# Side-chain replacements in a nanobody against UPF0235 protein HA254_00105

The target was the archaeal UPF0235 protein HA254_00105.

Target sequence: MVIDSQNAELDLEIIANSREFGIAGFNPWTNALRVKVKAKPLKGEANREILNGLAEIFGRKTEIIRGEKNRKKRILVKGISWPELKKLIQAIQKT

Starting nanobody, numbered sequentially along the chain: QVQLQESGGGLVQAGGSLRLSCAASGNTRRLYRRGWYRQAPGKEREFVAAIYRTGYTLYADSVKGRFTISRDNAKNTVYLQMNSLKPEDTAVYYCASGGGKYWGQGTQVTVSS

The predicted pose of the binder on its target:
């Protein structure tokens, strides 16, 4: 992979207190990814669960850049452009 | 919780082929993808290939067209078919999942010229 400082920003909507971590959907109007987590929305455990789980799914480091204490968050996904990230999200939504 | 075990490494001549396996055990039904990474001596670990639960695949540019990742869900095993091997493919190859939470111990691949 060519080294590129490109990163992508992705909006999330968090669904807390779920039975398991996972992607719950993608909103094509807002480009927001709905993510369910097992942790409660309080404390840093939900944020850790989100970042670890999405890093696995995307294969790239992630960090929260807005909304640390909010169910609507924005994250940075490192080393990928937005068009490529959107393609990846759409591809992994198929079962 | 999840254990990953690589196998299939070895010594091979340039231009040859090897097939690596990554068997998973434990609570594997929550894993979204399994990936192959490699690390040569003195270099940083780099991404090689990944396969998602949906069957979607990704490859590093350096291996595209030469390596193929696949899976056998009945055996909880992911394979990396490596063709047209080059000396620069020499590395320890690791299977990983869980956002880097679960790693195998690695299998050595050595490609001689």
């Amino acid at each position: 992979m060519v080294i590129d400082s490109q990163n992508a920003e992705l909006d999330l909507e968090i669904i807390a207190n779920s039975r398991e971590f996972g992607i719950a959907g993608f909103n094509p109007w807002t480009n927001a990814l709905r993510v369910k987590v097992k942790a409660k929305p309080l404390k840093g455990e939900a944020n850790r669960e989100i970042l670890n789980g999405l890093a696995e799914i995307f294969g790239r480091k992630t960090e929260i850049i807005r909304g640390e204490k909010n169910r609507k968050k924005r994250i940075l996904v490192k080393g990928i452009s937005w068009p490529e990230l959107k393609k990846l999200i759409q591809a992994i939504q198929k079962t | 919780q999840v254990q990953l075990q690589e196998s299939g490494g070895g010594l091979v001549q340039a231009g040859g082929s090897l097939r690596l396996s990554c068997a998973a055990s434990g609570n594997t039904r929550r894993l979204y993808r399994r990936g192959w990474y490699r690390q040569a001596p003195g270099k940083e670990r780099e991404f090689v290939a990944a396969i998602y639960r949906t069957g979607y695949t990704l490859y590093a540019d350096s291996v595209k067209g030469r390596f193929t990742i696949s899976r056998d869900n009945a055996k909880n095993t992911v394979y990396l078919q490596m063709n047209s091997l080059k000396p620069e493919d020499t590395a320890v190859y690791y299977c990983a999942s869980g956002g880097g939470k679960y790693w195998g111990q690695g299998t050595q691949v050595t490609v001689s010229s």

All structures and binding outcomes below were computed by a prediction model, not measured.

## CDR1 and CDR2

The model suggested that phenylalanine in place of the binder's Tyr52 left affinity lower than before. Tyr52 had hydrogen-bonded to the backbone of the target's Ile57 and packed against its Ile57, Leu88 and Ile92. The mutant could not be placed reliably, which suggested that the missing hydroxyl had helped anchor the ring. The starting design remained the incumbent.

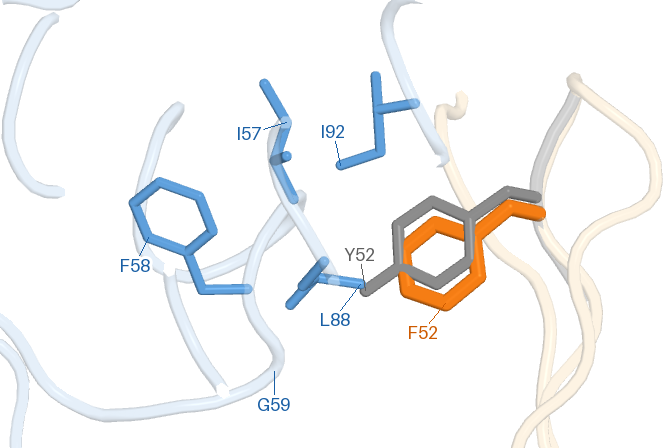
Phenylalanine (new, orange) in place of Tyr52 (old, gray), with the target's Ile57, Leu88 and Ile92 in blue. Each close-up shows one of several predicted models, with close polar atoms joined by dashes; the description keeps to bonds found in a majority of the models.

With serine in place of Arg33 and valine in place of Thr54, predicted binding was stronger, and this mutant became the incumbent. Ser33 only grazed the target's Glu56 and Gly59, giving up arginine's packing and backbone hydrogen bond at Glu56. Val54 kept threonine's contacts with the target's Ile92 and Thr95 and added Ala91, a largely nonpolar patch suited to valine. The pose also shifted: the binder's Tyr52 moved its hydrogen bond and packing from the target's Ile57 to Phe58, and its Tyr32 exchanged the target's Gly22 for Glu56. Neither replacement could be credited alone.

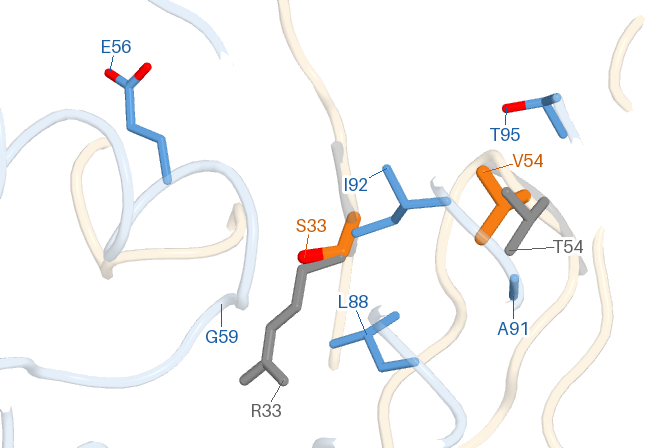
Serine in place of Arg33 and valine in place of Thr54, with the old binder laid onto the new pose beside the target's Glu56, Ala91, Ile92 and Thr95.

## CDR3 and the edge of CDR2

With threonine in place of Lys101, the computed strength of binding shrank, and the incumbent stayed. Both side chains merely brushed the target's Glu56, so the contacts did not explain the loss.

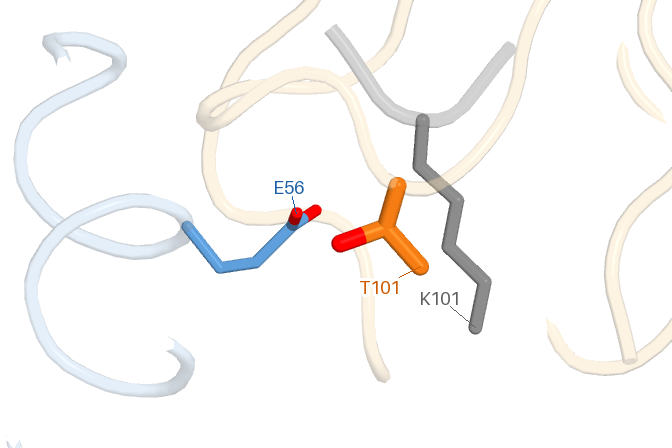
Threonine in place of Lys101, near the target's Glu56.

After glutamate in place of Leu58 and histidine in place of Gly99, the binder was predicted to bind far more loosely. Leu58 had rested against the target's Ile80 and Glu84, while Gly99 had lightly touched its Ala55, Gly59 and Arg60. No dependable pose emerged. Charge repulsion from Glu84 or crowding by histidine could have been responsible.

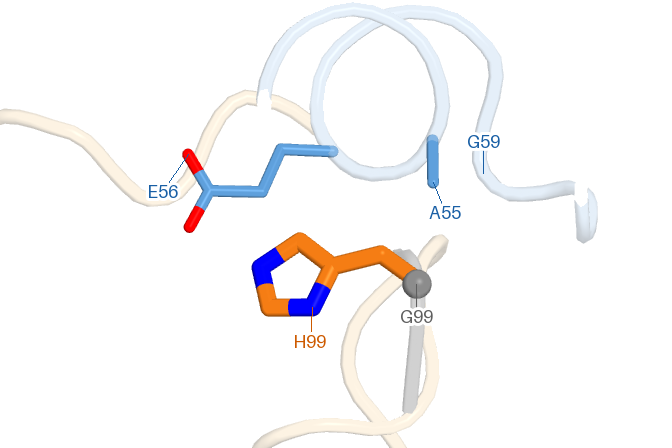
Histidine in place of Gly99, laid onto the earlier pose beside the target's Ala55, Glu56 and Gly59.

Swapped into the incumbent, proline in place of Gly99 greatly boosted predicted binding and was carried forward. Where glycine had made only glancing contact, proline packed against the target's Ala55, Glu56, Gly59 and Arg60. Its compact ring probably filled this spot, and may also have stiffened the loop.

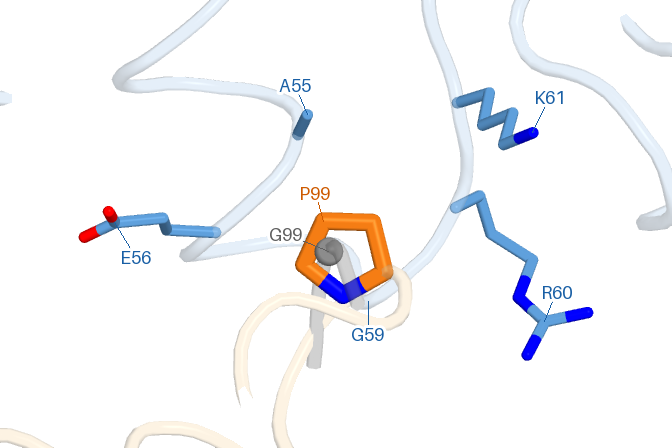
Proline in place of Gly99, against the target's Ala55, Glu56, Gly59 and Arg60.

## Contacts around the target's Leu88, Glu84 and Glu56

Serine in place of the binder's Tyr56 undermined the modelled interaction. Tyrosine had hydrogen-bonded to the backbone of the target's Glu84 and packed along its Glu84, Lys87 and Leu88. Serine scarcely reached the target's Leu88 and Ala91, and seemed too small and polar to cover this helix face.

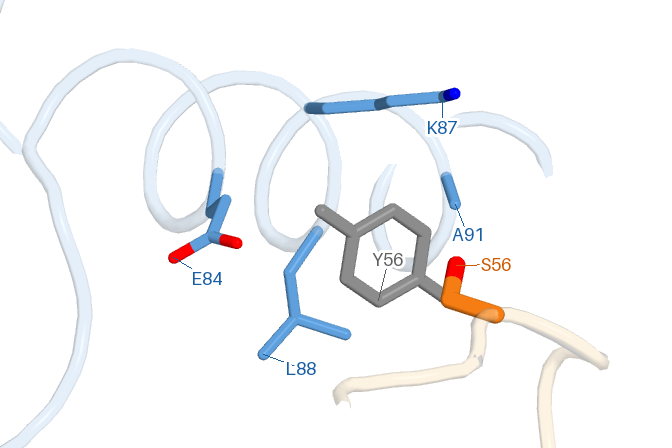
Serine in place of Tyr56, near the target's Glu84, Lys87, Leu88 and Ala91.

The model suggested that valine in place of Tyr56 left affinity about where it was, so tyrosine stayed. Valine lost the hydrogen bond but still packed on the target's Leu88, and the binder's Asp61 came close to the like-charged Asp4 of the target. Set against serine, this implied that nonpolar contact with Leu88 mattered more than the hydrogen bond.

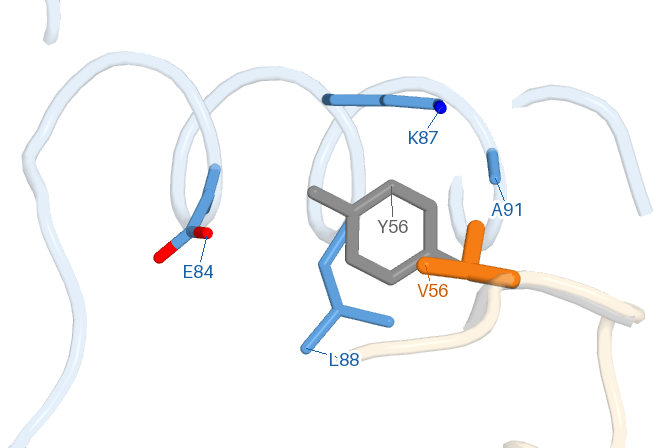
Valine in place of Tyr56, beside the target's Leu88.

With leucine in place of Tyr32 and arginine in place of Pro99, predicted binding was far weaker than for the incumbent. Tyr32 had lain against the target's Glu56 and Ile57, and Pro99 against its Ala55, Glu56, Gly59 and Arg60. The model found no convincing arrangement, and either the loss of the aromatic ring or a long, positive side chain near Arg60 might have been the cause.

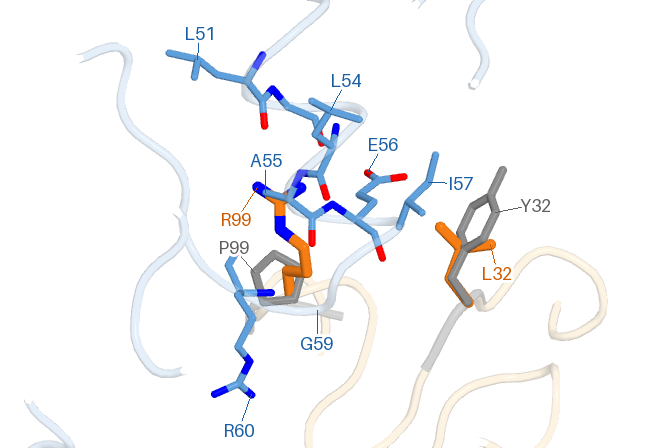
Leucine in place of Tyr32 and arginine in place of Pro99, laid onto the earlier pose near the target's Ala55, Glu56, Ile57 and Arg60.

For phenylalanine in place of Tyr32 and glutamate in place of Tyr56, computed binding strength fell steeply. The pose was too uncertain to assign contacts. Phenylalanine was the milder change chemically, while glutamate brought a charge near the target's Leu88 and Glu84, but their effects were not separated.

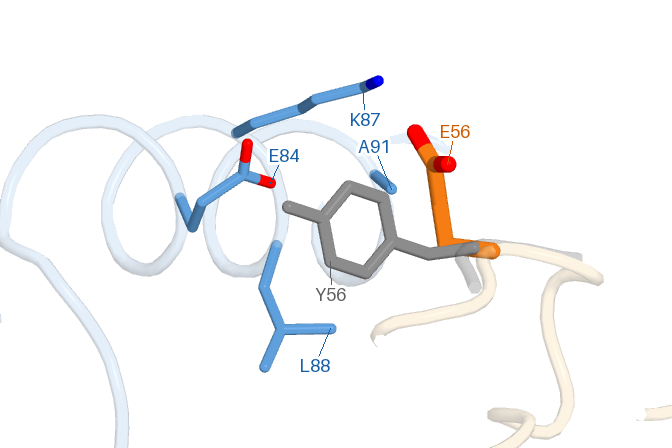
Glutamate in place of Tyr56, with the target's Glu84, Lys87 and Leu88.

With tryptophan in place of Tyr56, the binder was expected to bind much more loosely. No reliable complex was obtained. Since valine had been tolerated, the larger double ring was plausibly too bulky for the space along the target's Lys87 and Leu88.

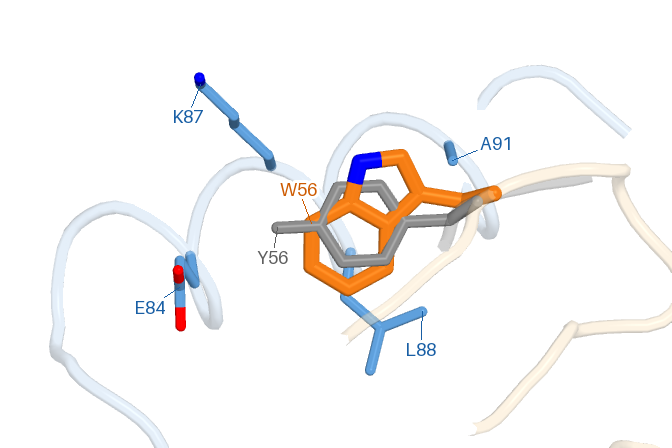
Tryptophan in place of Tyr56, with the target's Glu84, Lys87, Leu88 and Ala91.

Histidine in place of Tyr56, together with tyrosine in place of Leu58, severely impaired predicted binding. The original pair had covered the target's Ile80, Glu84, Lys87 and Leu88, whereas the mutant had no well-defined pose. A more polar ring at 56, a bulkier residue at 58, or both may have spoiled the fit.

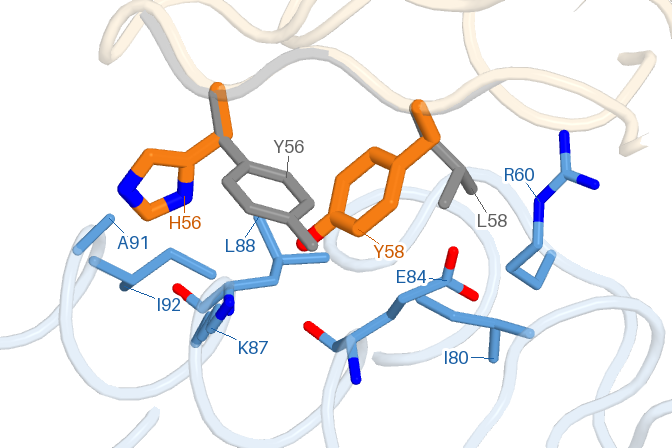
Histidine in place of Tyr56 and tyrosine in place of Leu58, laid onto the earlier pose near the target's Ile80, Glu84 and Leu88.

Asparagine in place of Leu58 sharply weakened the modelled interaction. The model could not position this mutant with confidence. Asparagine is close to leucine in size but polar, which pointed to a need for nonpolar contact with the target's Ile80.

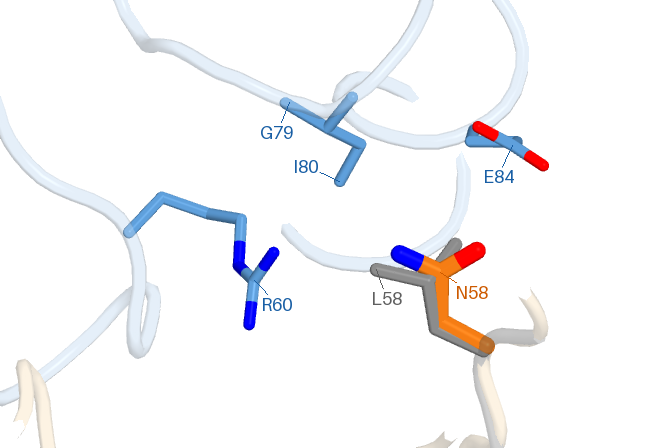
Asparagine in place of Leu58, laid onto the earlier pose near the target's Ile80 and Glu84.

## The surface around the target's Gly59 and Arg60

The model suggested that tyrosine in place of the binder's Ser33 lowered affinity. Tyrosine packed on the target's Gly59, which serine had only skimmed, so the added contact did not account for the result. Large residues may fit poorly here, consistent with the earlier gain when arginine was one of the residues replaced.

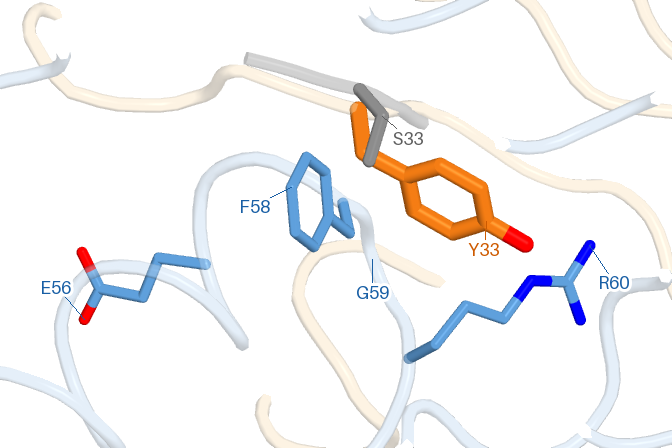
Tyrosine in place of Ser33, beside the target's Gly59.

With histidine in place of Tyr32 and valine in place of Gly98, predicted binding was far below that of the incumbent. Tyr32 had packed on the target's Glu56 and Ile57, and Gly98 had just touched its Gly59. The mutant lacked a trustworthy pose. Histidine may have packed less well, or valine may have strained the loop.

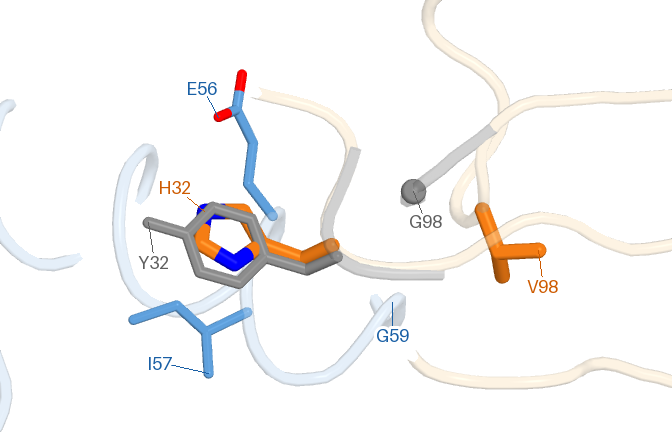
Histidine in place of Tyr32 and valine in place of Gly98, with the target's Glu56, Ile57 and Gly59.

For phenylalanine in place of Pro99, the computed strength of binding dropped greatly. Phenylalanine still packed on the target's Ala55, Gly59 and Arg60, and reached its Lys61, but lost Glu56. Proline's advantage therefore seemed to lie in its shape or backbone restraint, which nonpolar bulk could not reproduce.

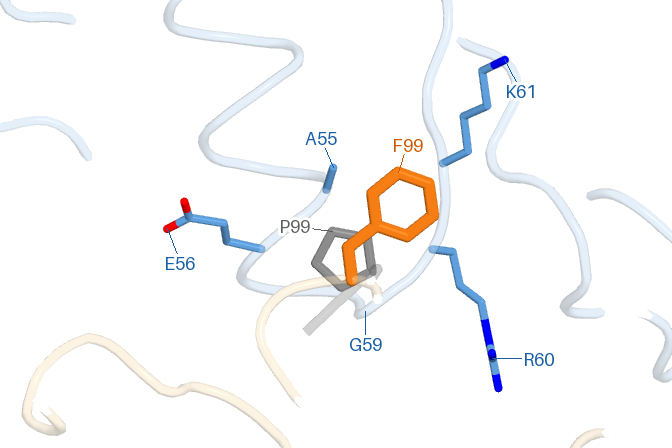
Phenylalanine in place of Pro99, with the target's Ala55, Glu56, Gly59, Arg60 and Lys61.

After valine in place of Leu58, the binder was predicted to hold far more loosely. Valine lost the target's Ile80 and only grazed its Arg60 and Glu84. The binder's Phe47 also left the target's Arg60, and its Tyr56 lost the hydrogen bond to the target's Glu84 while gaining contact with Ala91. Leucine's reach evidently mattered as well as its nonpolar character.

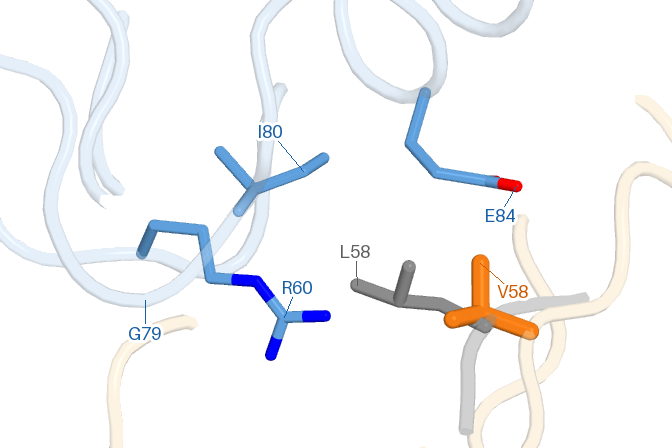
Valine in place of Leu58, near the target's Arg60, Ile80 and Glu84.

## CDR3 and the start of CDR1

Swapped into the incumbent, which now carried Pro99, threonine in place of Lys101 boosted predicted binding and was kept. Lysine had formed a salt bridge with the target's Glu56, whereas threonine both hydrogen-bonded to it and packed against it. The same replacement had lost ground with glycine at 99, so proline may have brought the loop close enough for a short side chain to engage.

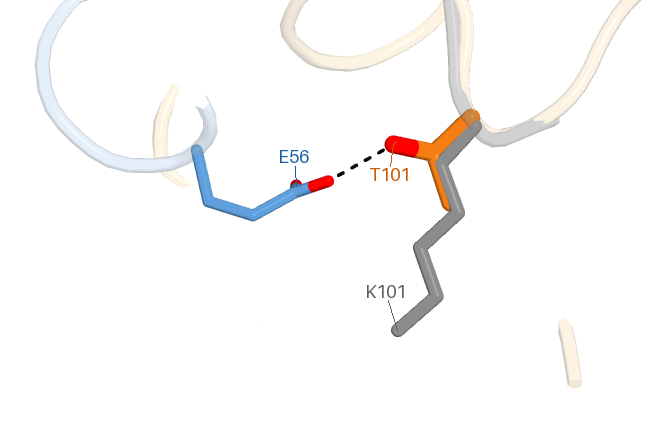
Threonine in place of Lys101, against the target's Glu56.

Isoleucine in place of Thr28 left the modelled interaction essentially undisturbed and was not adopted. Neither residue made lasting contact with the target.

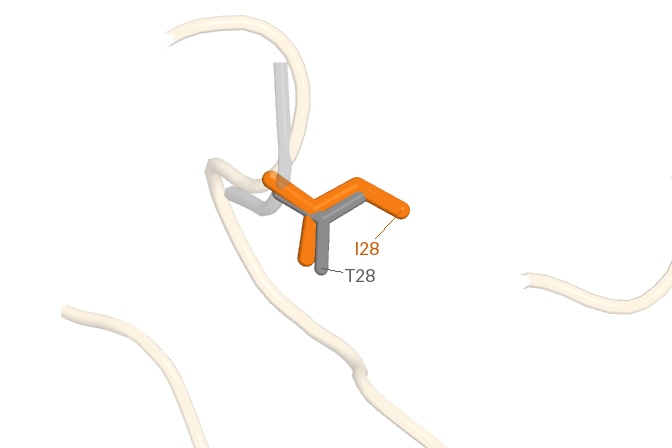
Isoleucine in place of Thr28, with no target residue close enough to be drawn.

The model suggested that isoleucine in place of Thr28, combined with serine in place of Arg29, also left affinity about where it was, and the incumbent stayed. Neither position engaged the target steadily before or after, which probably explained the indifference.

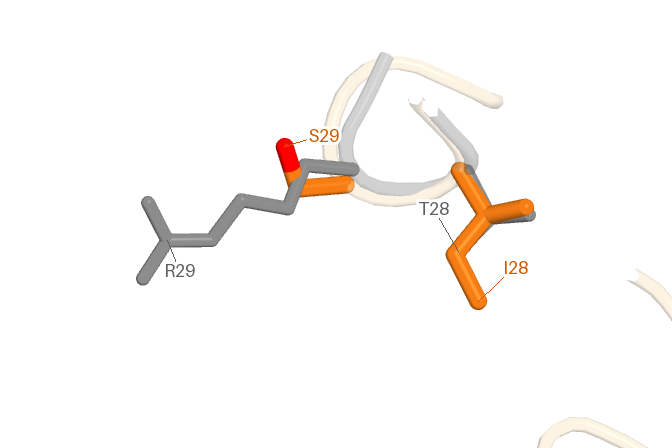
Isoleucine in place of Thr28 and serine in place of Arg29, with no target residue near enough to be shown.

## The resulting interface

The best design carried Ser33, Val54, Pro99 and Thr101. It had a confidently modelled interface and was predicted to bind far better than the starting nanobody.

Final sequence: QVQLQESGGGLVQAGGSLRLSCAASGNTRRLYSRGWYRQAPGKEREFVAAIYRVGYTLYADSVKGRFTISRDNAKNTVYLQMNSLKPEDTAVYYCASGPGTYWGQGTQVTVSS

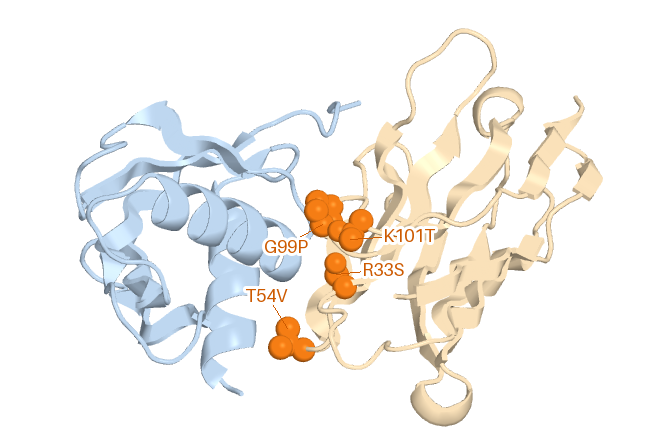
The final complex, with the target in pale blue, the binder in pale orange and the side chains that differ from the start as orange spheres.

On the target's Ile80 to Thr95 stretch, the predictions favored closely fitted, mostly nonpolar side chains from CDR2. These were leucine at binder position 58 against Ile80, tyrosine or valine at 56 against Leu88, and Val54 against Ala91, Ile92 and Thr95, although Val54 was introduced only together with Ser33. Tyrosine was preferred at 52, where its hydroxyl could bond to the target's backbone.

Along the target's Ala55 to Lys61, they favored proline at binder position 99, threonine at 101 once that proline was present, and serine over tyrosine at 33. The binder's Tyr32 packed on the target's Glu56 and Ile57, though it was never replaced alone. The framework also contributed: Tyr37 and Phe47 met the target's Arg60, Asp61 touched its Ile3, and Lys64 formed a salt bridge with its Glu84.

The predictions argued against removing the hydroxyl at binder position 52, against serine or tryptophan at 56, against a shorter or polar residue at 58, and against aromatic bulk at 33 or 99. The replacements tried at 28 and 29 made little difference.